# Minibinder mutations against a Pseudonocardia DsrE family protein

The target is a DsrE family protein from Pseudonocardia.

Target sequence: MSSDRPVRVVVQHDTIDRDAVRAVTNLLRALPGARVRLVLHGPAVLTSRADLTELDDLPPEAEVVACRTALRDRGIDPADLRPDVGTVPSGVAEVVQLQHDGWSYLRV

Starting binder sequence: SSNSSSASEIFNEMELLVLEIRSDWRRSGRLDTEKVERLRELFREAEAQGLDDSDDPEEAFALAMEIFDEYAS

The two are predicted to dock like this:
């Protein structure tokens, strides 16, 4: 194990006008071995749909979860999500819980 | 009466169209004219309902206008 505890970063993403994939890619380049969880809520949950290409180049080691409330609000069936996207009941609660658990925070 | 659910539906479809148009452009360099025309229809509908608050415009509005500027020029 190259370190006792890697940097852990929760990345909050709640817009469609920013490129979350580029942001996560740049983060992992700057902090190799960091554990990154991308939390999608608001309109950003649209990017979790399997028929869109926004997450195609997300580094495979990045974890991604979508807010179920936001998915429901937009009529997105969980069966239509990319297979690499998990869900959480509330995106904002996930962001708060991870910070409480010691994760560093970044918004993109 | 309130148009909040209708407003949500308009903005949700606009958001999706913006992402689809952007995705088409990134992958192929092409614009799907049917999607752009549908986006324009939704933009006009939002304006007619007074949803184009100039003080704090919805993200979908700003992105739609950017697409229209690119398409028109």
């Amino acid at each position: 194990m190259s370190s006792d505890r890697p940097v852990r970063v929760v990345v909050q993403h709640d817009t469609i006008d920013r490129d979350a994939v580029r942001a996560v890619t740049n983060l992992l380049r700057a902090l190799p071995g960091a554990r990154v969880r991308l939390v999608l809520h608001g309109p950003a949950v649209l990017t979790s749909r399997a028929d869109l290409t926004e997450l195609d180049d997300l580094p495979p080691e990045a974890e991604v979860v979508a807010c179920r409330t936001a998915l429901r609000d937009r009529g997105i069936d969980p069966a239509d999500l990319r297979p690499d996207v998990g869900t959480v009941p509330s995106g904002v609660a996930e962001v708060v819980q991870l910070q409480h658990d010691g994760w560093s925070y970044l918004r993109v | 009466s309130s148009n909040s659910s209708s407003a949500s539906e308009i903005f949700n479809e606009m958001e999706l169209l913006v992402l689809e148009i952007r995705s088409d452009w990134r992958r192929s360099g092409r614009l799907d004219t049917e999607k752009v025309e549908r986006l324009r229809e939704l933009f006009r509908e939002a304006e007619a309902q007074g949803l184009d608050d100039s003080d704090d415009p919805e993200e979908a509005f700003a992105l739609a206008m950017e697409i229209f500027d690119e398409y028109a020029s």

All structures and outcomes below are computed predictions, and none has been confirmed by experiment.

## 1. L16R + E59D

The modelled interaction gets much weaker than in the starting design, and the binder has no reliable placement. Before mutation, binder L16 in helix 1 lies against target R49 and L52. Binder E59 in helix 3 rests on the target's T15–D17 loop and hydrogen bonds to the backbone of I16 and D17. Arginine may be repelled by target R49, and the shorter aspartate may not reach the loop backbone.

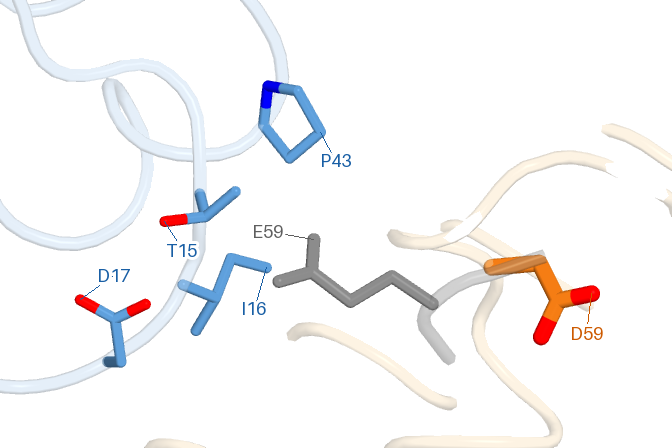
Binder E59D beside target T15, I16, D17 and P43, with the old side chain in gray, the new one in orange and target residues in blue. Only one of the repeated predictions is pictured each time, with dashes for its possible hydrogen bonds; the discussion ignores those that don't recur across predictions.

## 2. E15R + E59V

This design also comes out far behind in the prediction, with no dependable pose. In the starting design, binder E15 in helix 1 touches target I16 and forms a salt bridge with target R74. Arginine would turn that attraction into repulsion, while a valine side chain at binder position 59 cannot hydrogen bond to the loop. Either change could contribute.

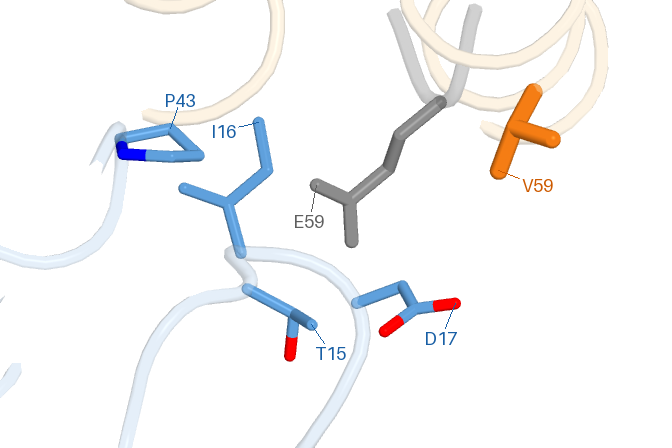
Binder E59V, overlaid on the earlier design's pose, near target T15, I16, D17 and P43.

## 3. E15R + R27N

Again the modelled interaction weakens sharply, and the binder's position is uncertain. The original binder R27, further along helix 1, contacts target T53 and forms a salt bridge with target D56, which the short, neutral asparagine cannot reproduce. E15R is common to this design and the previous one, suggesting that positive charge near target R74 is unfavorable, though it is never tested alone.

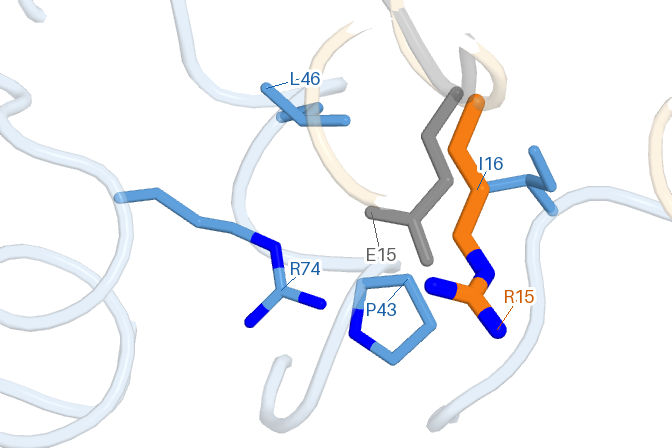
Binder E15R, overlaid on the earlier design's pose, near target I16, P43, L46 and R74.

## 4. L19Y + R27K

The pair falls far behind the starting design in the prediction and yields no credible complex. Binder L19 sits in the middle of helix 1's binding face, surrounded by target I16, L46, T47, L52 and E54. Tyrosine is probably too bulky for this largely nonpolar hollow. Lysine retains the charge at binder position 27, but may not retain arginine's contacts.

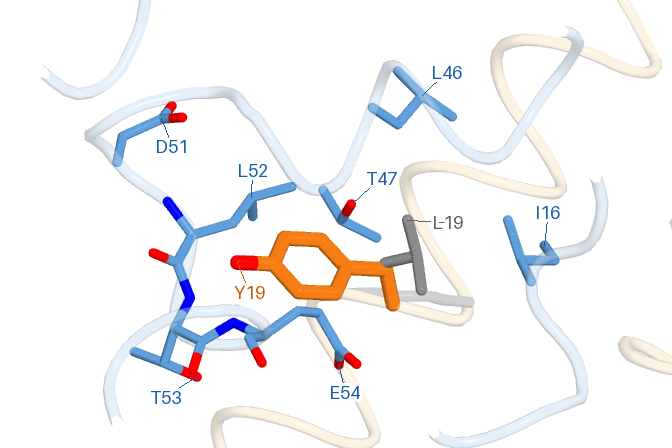
Binder L19Y, overlaid on the earlier design's pose, among target I16, L46, T47 and D51–E54.

## 5. L19I + E59K

The modelled interaction is weaker, and the pose is again unresolved. Isoleucine matches binder L19 in size but branches closer to the backbone, which may spoil the fit between target I16, L46 and L52. Lysine at binder position 59 could in principle pair with target D17, but it cannot accept backbone hydrogen bonds as glutamate can.

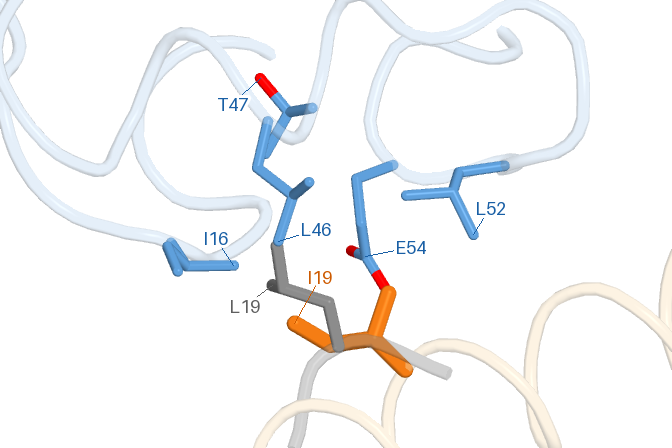
Binder L19I among target I16, L46, T47, L52 and E54.

## 6. E15V + R27P

This combination comes out well behind in the prediction, with no settled binding position. Valine removes binder E15's salt bridge to target R74. Proline removes binder R27's bridge to target D56 and may also distort helix 1, so the result says little about valine itself. The starting sequence remains the best design so far.

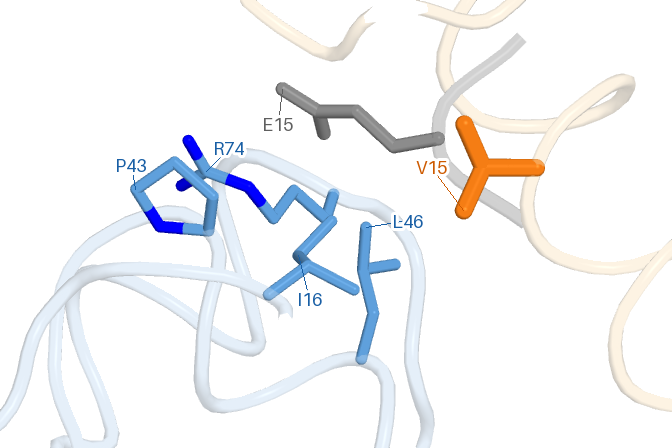
Binder E15V near target I16, P43, L46 and R74.

## 7. N12T

The modelled interaction gets stronger. Threonine at this position in binder helix 1 leans on target R74, as asparagine does, and the contact changes appear elsewhere. Binder R26 gains a hydrogen bond to target T53 and close contact with target E54, while binder R27 exchanges its salt bridge to target D56 for a hydrogen bond to the target D51 backbone. Binder E15 loses its bridge to target R74. The smaller, less polar threonine may let the helix settle slightly differently. N12T is carried forward.

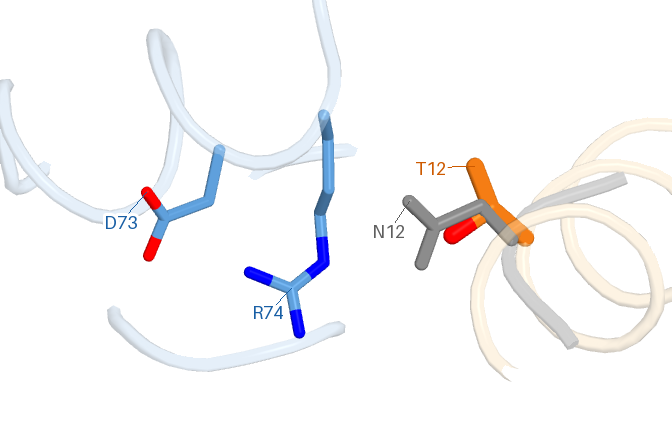
Binder N12T beside target D73 and R74.

## 8. D56E + A72D

These mutations put the design ahead of N12T alone in the prediction. Binder position 56 lies in a loop and position 72 at the end of helix 3, and neither makes steady contact with the target before or after. Binder R26 loses its close packing with target E54, and binder E59 its packing with target D17. The contacts do not explain the gain. Both mutations are kept.

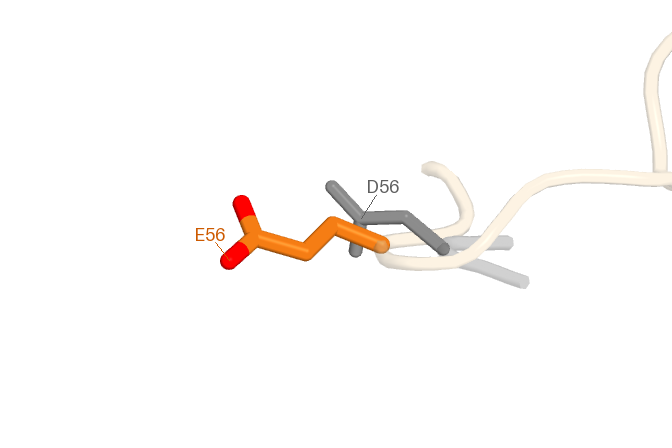
Binder D56E, with no target residue close enough to be drawn.

## 9. S23L + E59Q

Relative to the best design so far, the modelled interaction gets much weaker, and no trustworthy pose emerges. Binder S23 in helix 1 sits against target T53 and hydrogen bonds to both its side chain and its backbone. Leucine is larger and offers no hydroxyl for those bonds. Glutamine at binder position 59 removes the like charge near target D17, but any benefit from that is not apparent in this pairing.

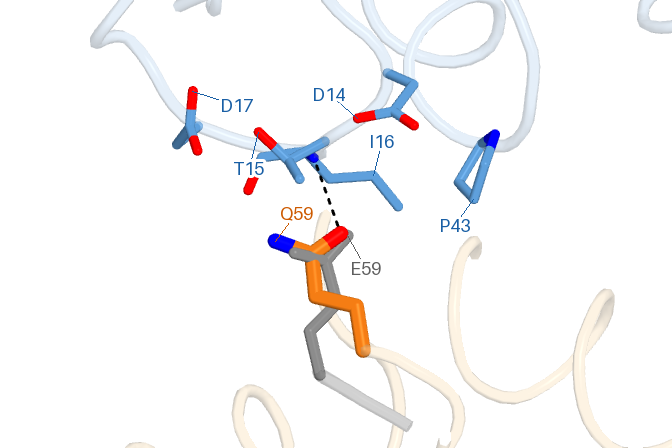
Binder E59Q near target D14–D17 and P43.

## 10. E15L + R44A

The design comes out ahead in the prediction. Binder E15, no longer bridged to target R74, touches only target I16, whereas leucine reaches both I16 and L46. Binder R26 also regains its packing with target E54. Binder position 44, in helix 2, has no lasting target contact as either residue. Better coverage of the nonpolar patch is a plausible cause, although a contribution from R44A cannot be excluded. Both mutations join the best design so far.

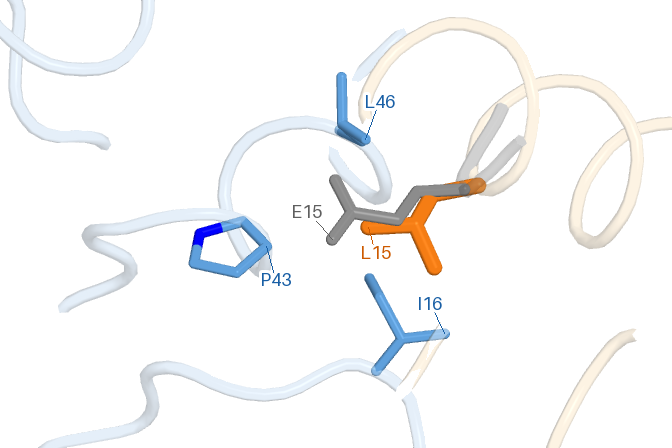
Binder E15L beside target I16, P43 and L46.

## 11. L19Q + L63I

The modelled interaction becomes far weaker, leaving the binder without a well-defined position. Glutamine would place a polar amide in the hollow that binder L19 fills between target I16, L46 and L52. Binder L63 in helix 3 lies against target I16 and D17, and isoleucine changes the shape of that surface. Both mutations may disturb the packing around target I16.

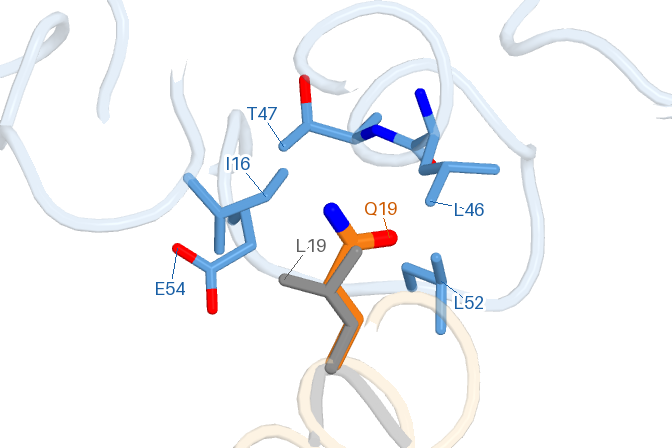
Binder L19Q, overlaid on the earlier design's pose, among target I16, L46, T47, L52 and E54.

## 12. S23T + F43H

This design comes out behind in the prediction. Threonine preserves binder S23's hydrogen bonds and contact with target T53, and binder position 43 in helix 2 stays off the interface. However, binder R26 loses its packing with target E54 and approaches the like-charged target R18. Binder E59 and L63 lose, respectively, a backbone hydrogen bond and packing with target D17. The added methyl group may shift the pose, or histidine may alter the binder's own packing.

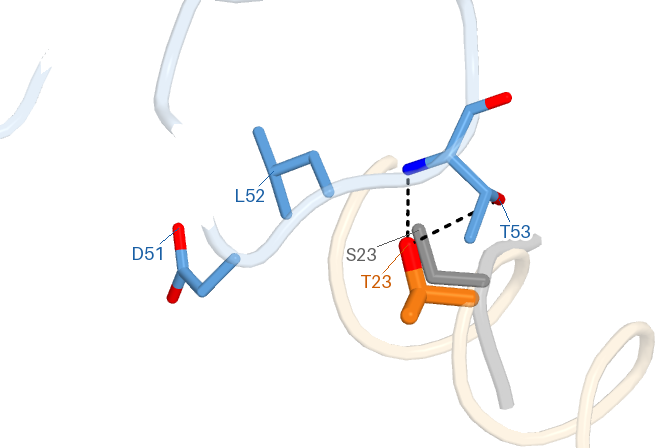
Binder S23T beside target D51, L52 and T53.

## 13. L19V + E20A

The modelled interaction gets much weaker. Valine at binder position 19 still touches target I16, T47 and L52 but no longer reaches L46 or E54. Next to it, alanine only grazes target L52 and gives up binder E20's salt bridge to target R49, along with its like-charge approach to target D51. Binder R22 gains a hydrogen bond to the target I16 backbone, but binder R26 and E59 lose contacts. An underfilled hollow and the missing bridge probably both matter.

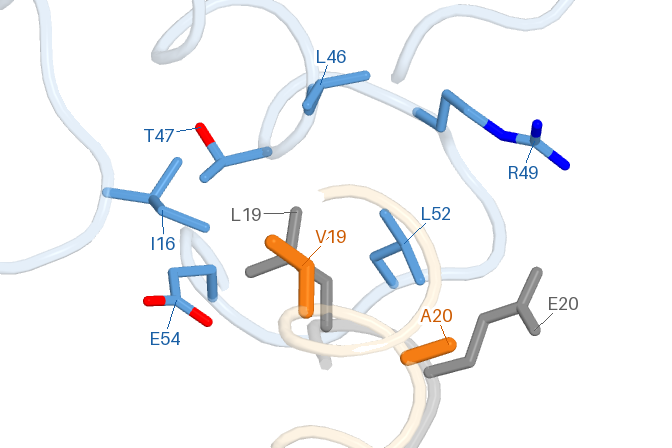
Binder L19V + E20A near target I16, L46, T47, R49, L52 and E54.

## 14. R27M + L63I

In the prediction, this pair lands far behind the best design so far and has no reliable pose. Methionine cannot replace the hydrogen bond from binder R27 to the target D51 backbone. Isoleucine again alters binder L63's surface against target I16 and D17. Both designs containing L63I fare poorly, but each also changes another interface residue.

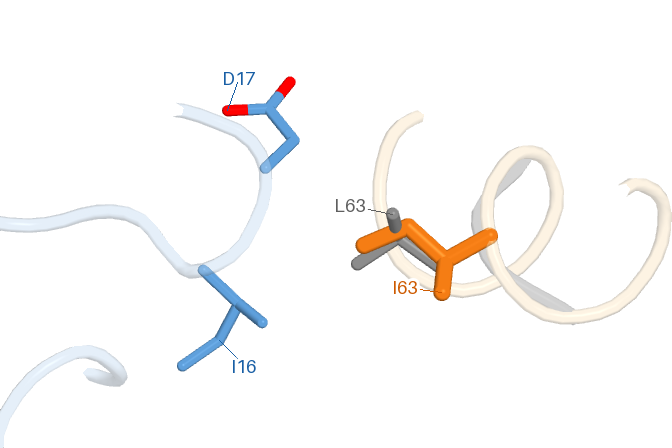
Binder L63I, overlaid on the earlier design's pose, beside target I16 and D17.

## 15. L16F + E59L

The modelled interaction is essentially unchanged. Phenylalanine keeps binder L16's current contacts with target L46 and R49 and extends to L52 and I76. Leucine at binder position 59 trades the loop hydrogen bonds, the contact with target T15 and the like charge near D17 for nonpolar contact with target I16 and P43. Binder E56 gains a salt bridge to target R74, while binder L63 loses touch with target D17. Gains and losses appear to balance, so E59's hydrogen bonds are dispensable in this combination. Neither mutation is kept.

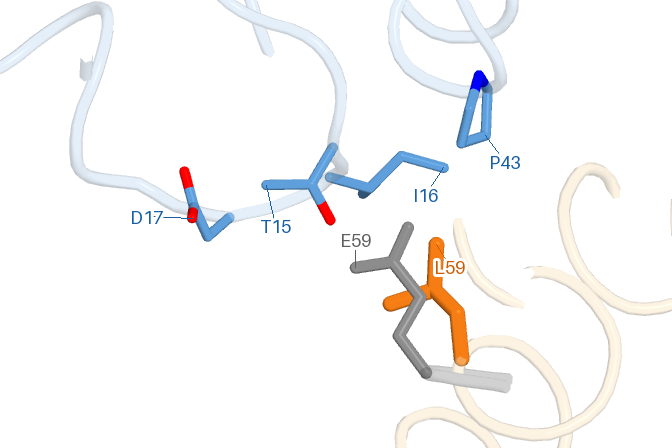
Binder E59L near target T15, I16, D17 and P43.

## 16. S23D + E59S

A large weakening of the modelled interaction follows, and the binder cannot be placed with confidence. Aspartate replaces binder S23's hydroxyl at target T53 with a negative charge, in a loop that already carries target D51 and E54. Serine at binder position 59 is probably too short to supply either glutamate's hydrogen bonds or leucine's packing.

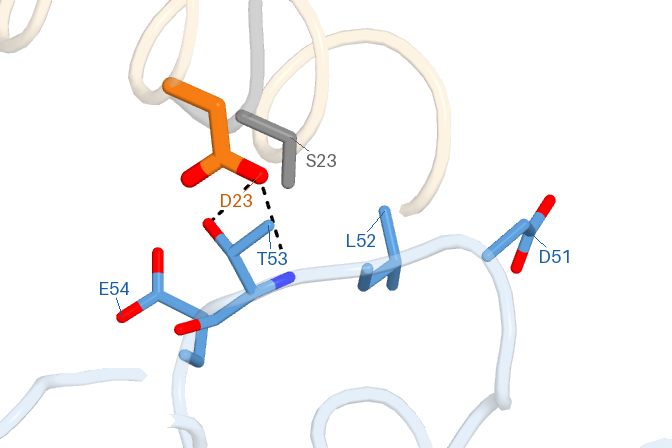
Binder S23D beside target D51, L52, T53 and E54.

## 17. S23Q

This single mutation comes out behind in the prediction. Glutamine keeps the hydrogen bonds to target T53 and adds contact with target L52, and binder R22 gains a bond to the target I16 backbone. However, binder R26 loses its packing with target E54, and binder R27 its bond to the target D51 backbone. The longer side chain may push this end of helix 1 away from the loop. Serine is retained.

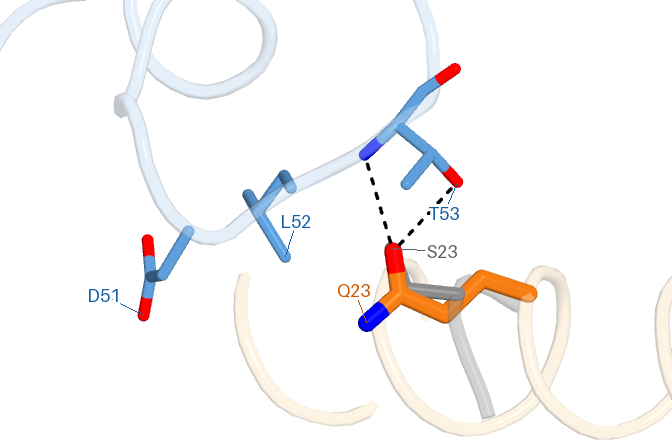
Binder S23Q beside target D51, L52 and T53.

## The best design and what the target favors

The best design overall is design 10, carrying N12T + E15L + R44A + D56E + A72D. Its modelled interaction is much stronger than that of the starting design, and its interface is predicted with confidence.

Final binder sequence: SSNSSSASEIFTEMLLLVLEIRSDWRRSGRLDTEKVERLRELFAEAEAQGLDDSDEPEEAFALAMEIFDEYDS

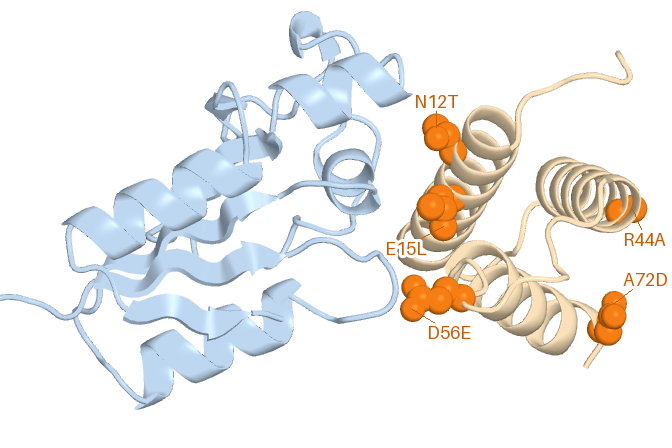
The final complex, with the target in pale blue, the binder in pale orange and the side chains that differ from the start as orange spheres.

The predictions favor a nonpolar center on binder helix 1 that covers target I16, L46 and L52. Binder position 19 appears to need leucine, as every design with a larger, smaller, differently branched or polar residue there falls behind. Leucine also suits binder position 15, and position 16 accommodates leucine or, alongside E59L, phenylalanine. At binder position 12, threonine is preferred to asparagine against target R74.

Around this center, the favored binder residues are polar. E20 pairs with target R49, the small S23 hydrogen bonds to target T53, R22 and R26 form salt bridges with target E54, and R27 bonds to the target D51 backbone. From helix 3, binder E59 and L63 cover the target loop around I16, and leucine is the only replacement for E59 seen in a design that holds level.

The predictions argue against arginine at binder positions 15 and 16, near target R74 and R49, against larger or acidic residues at position 23, and against replacing R27 or L63. Only N12T and S23Q are tested alone, so the other preferences are inferred from paired mutations and modelled contacts.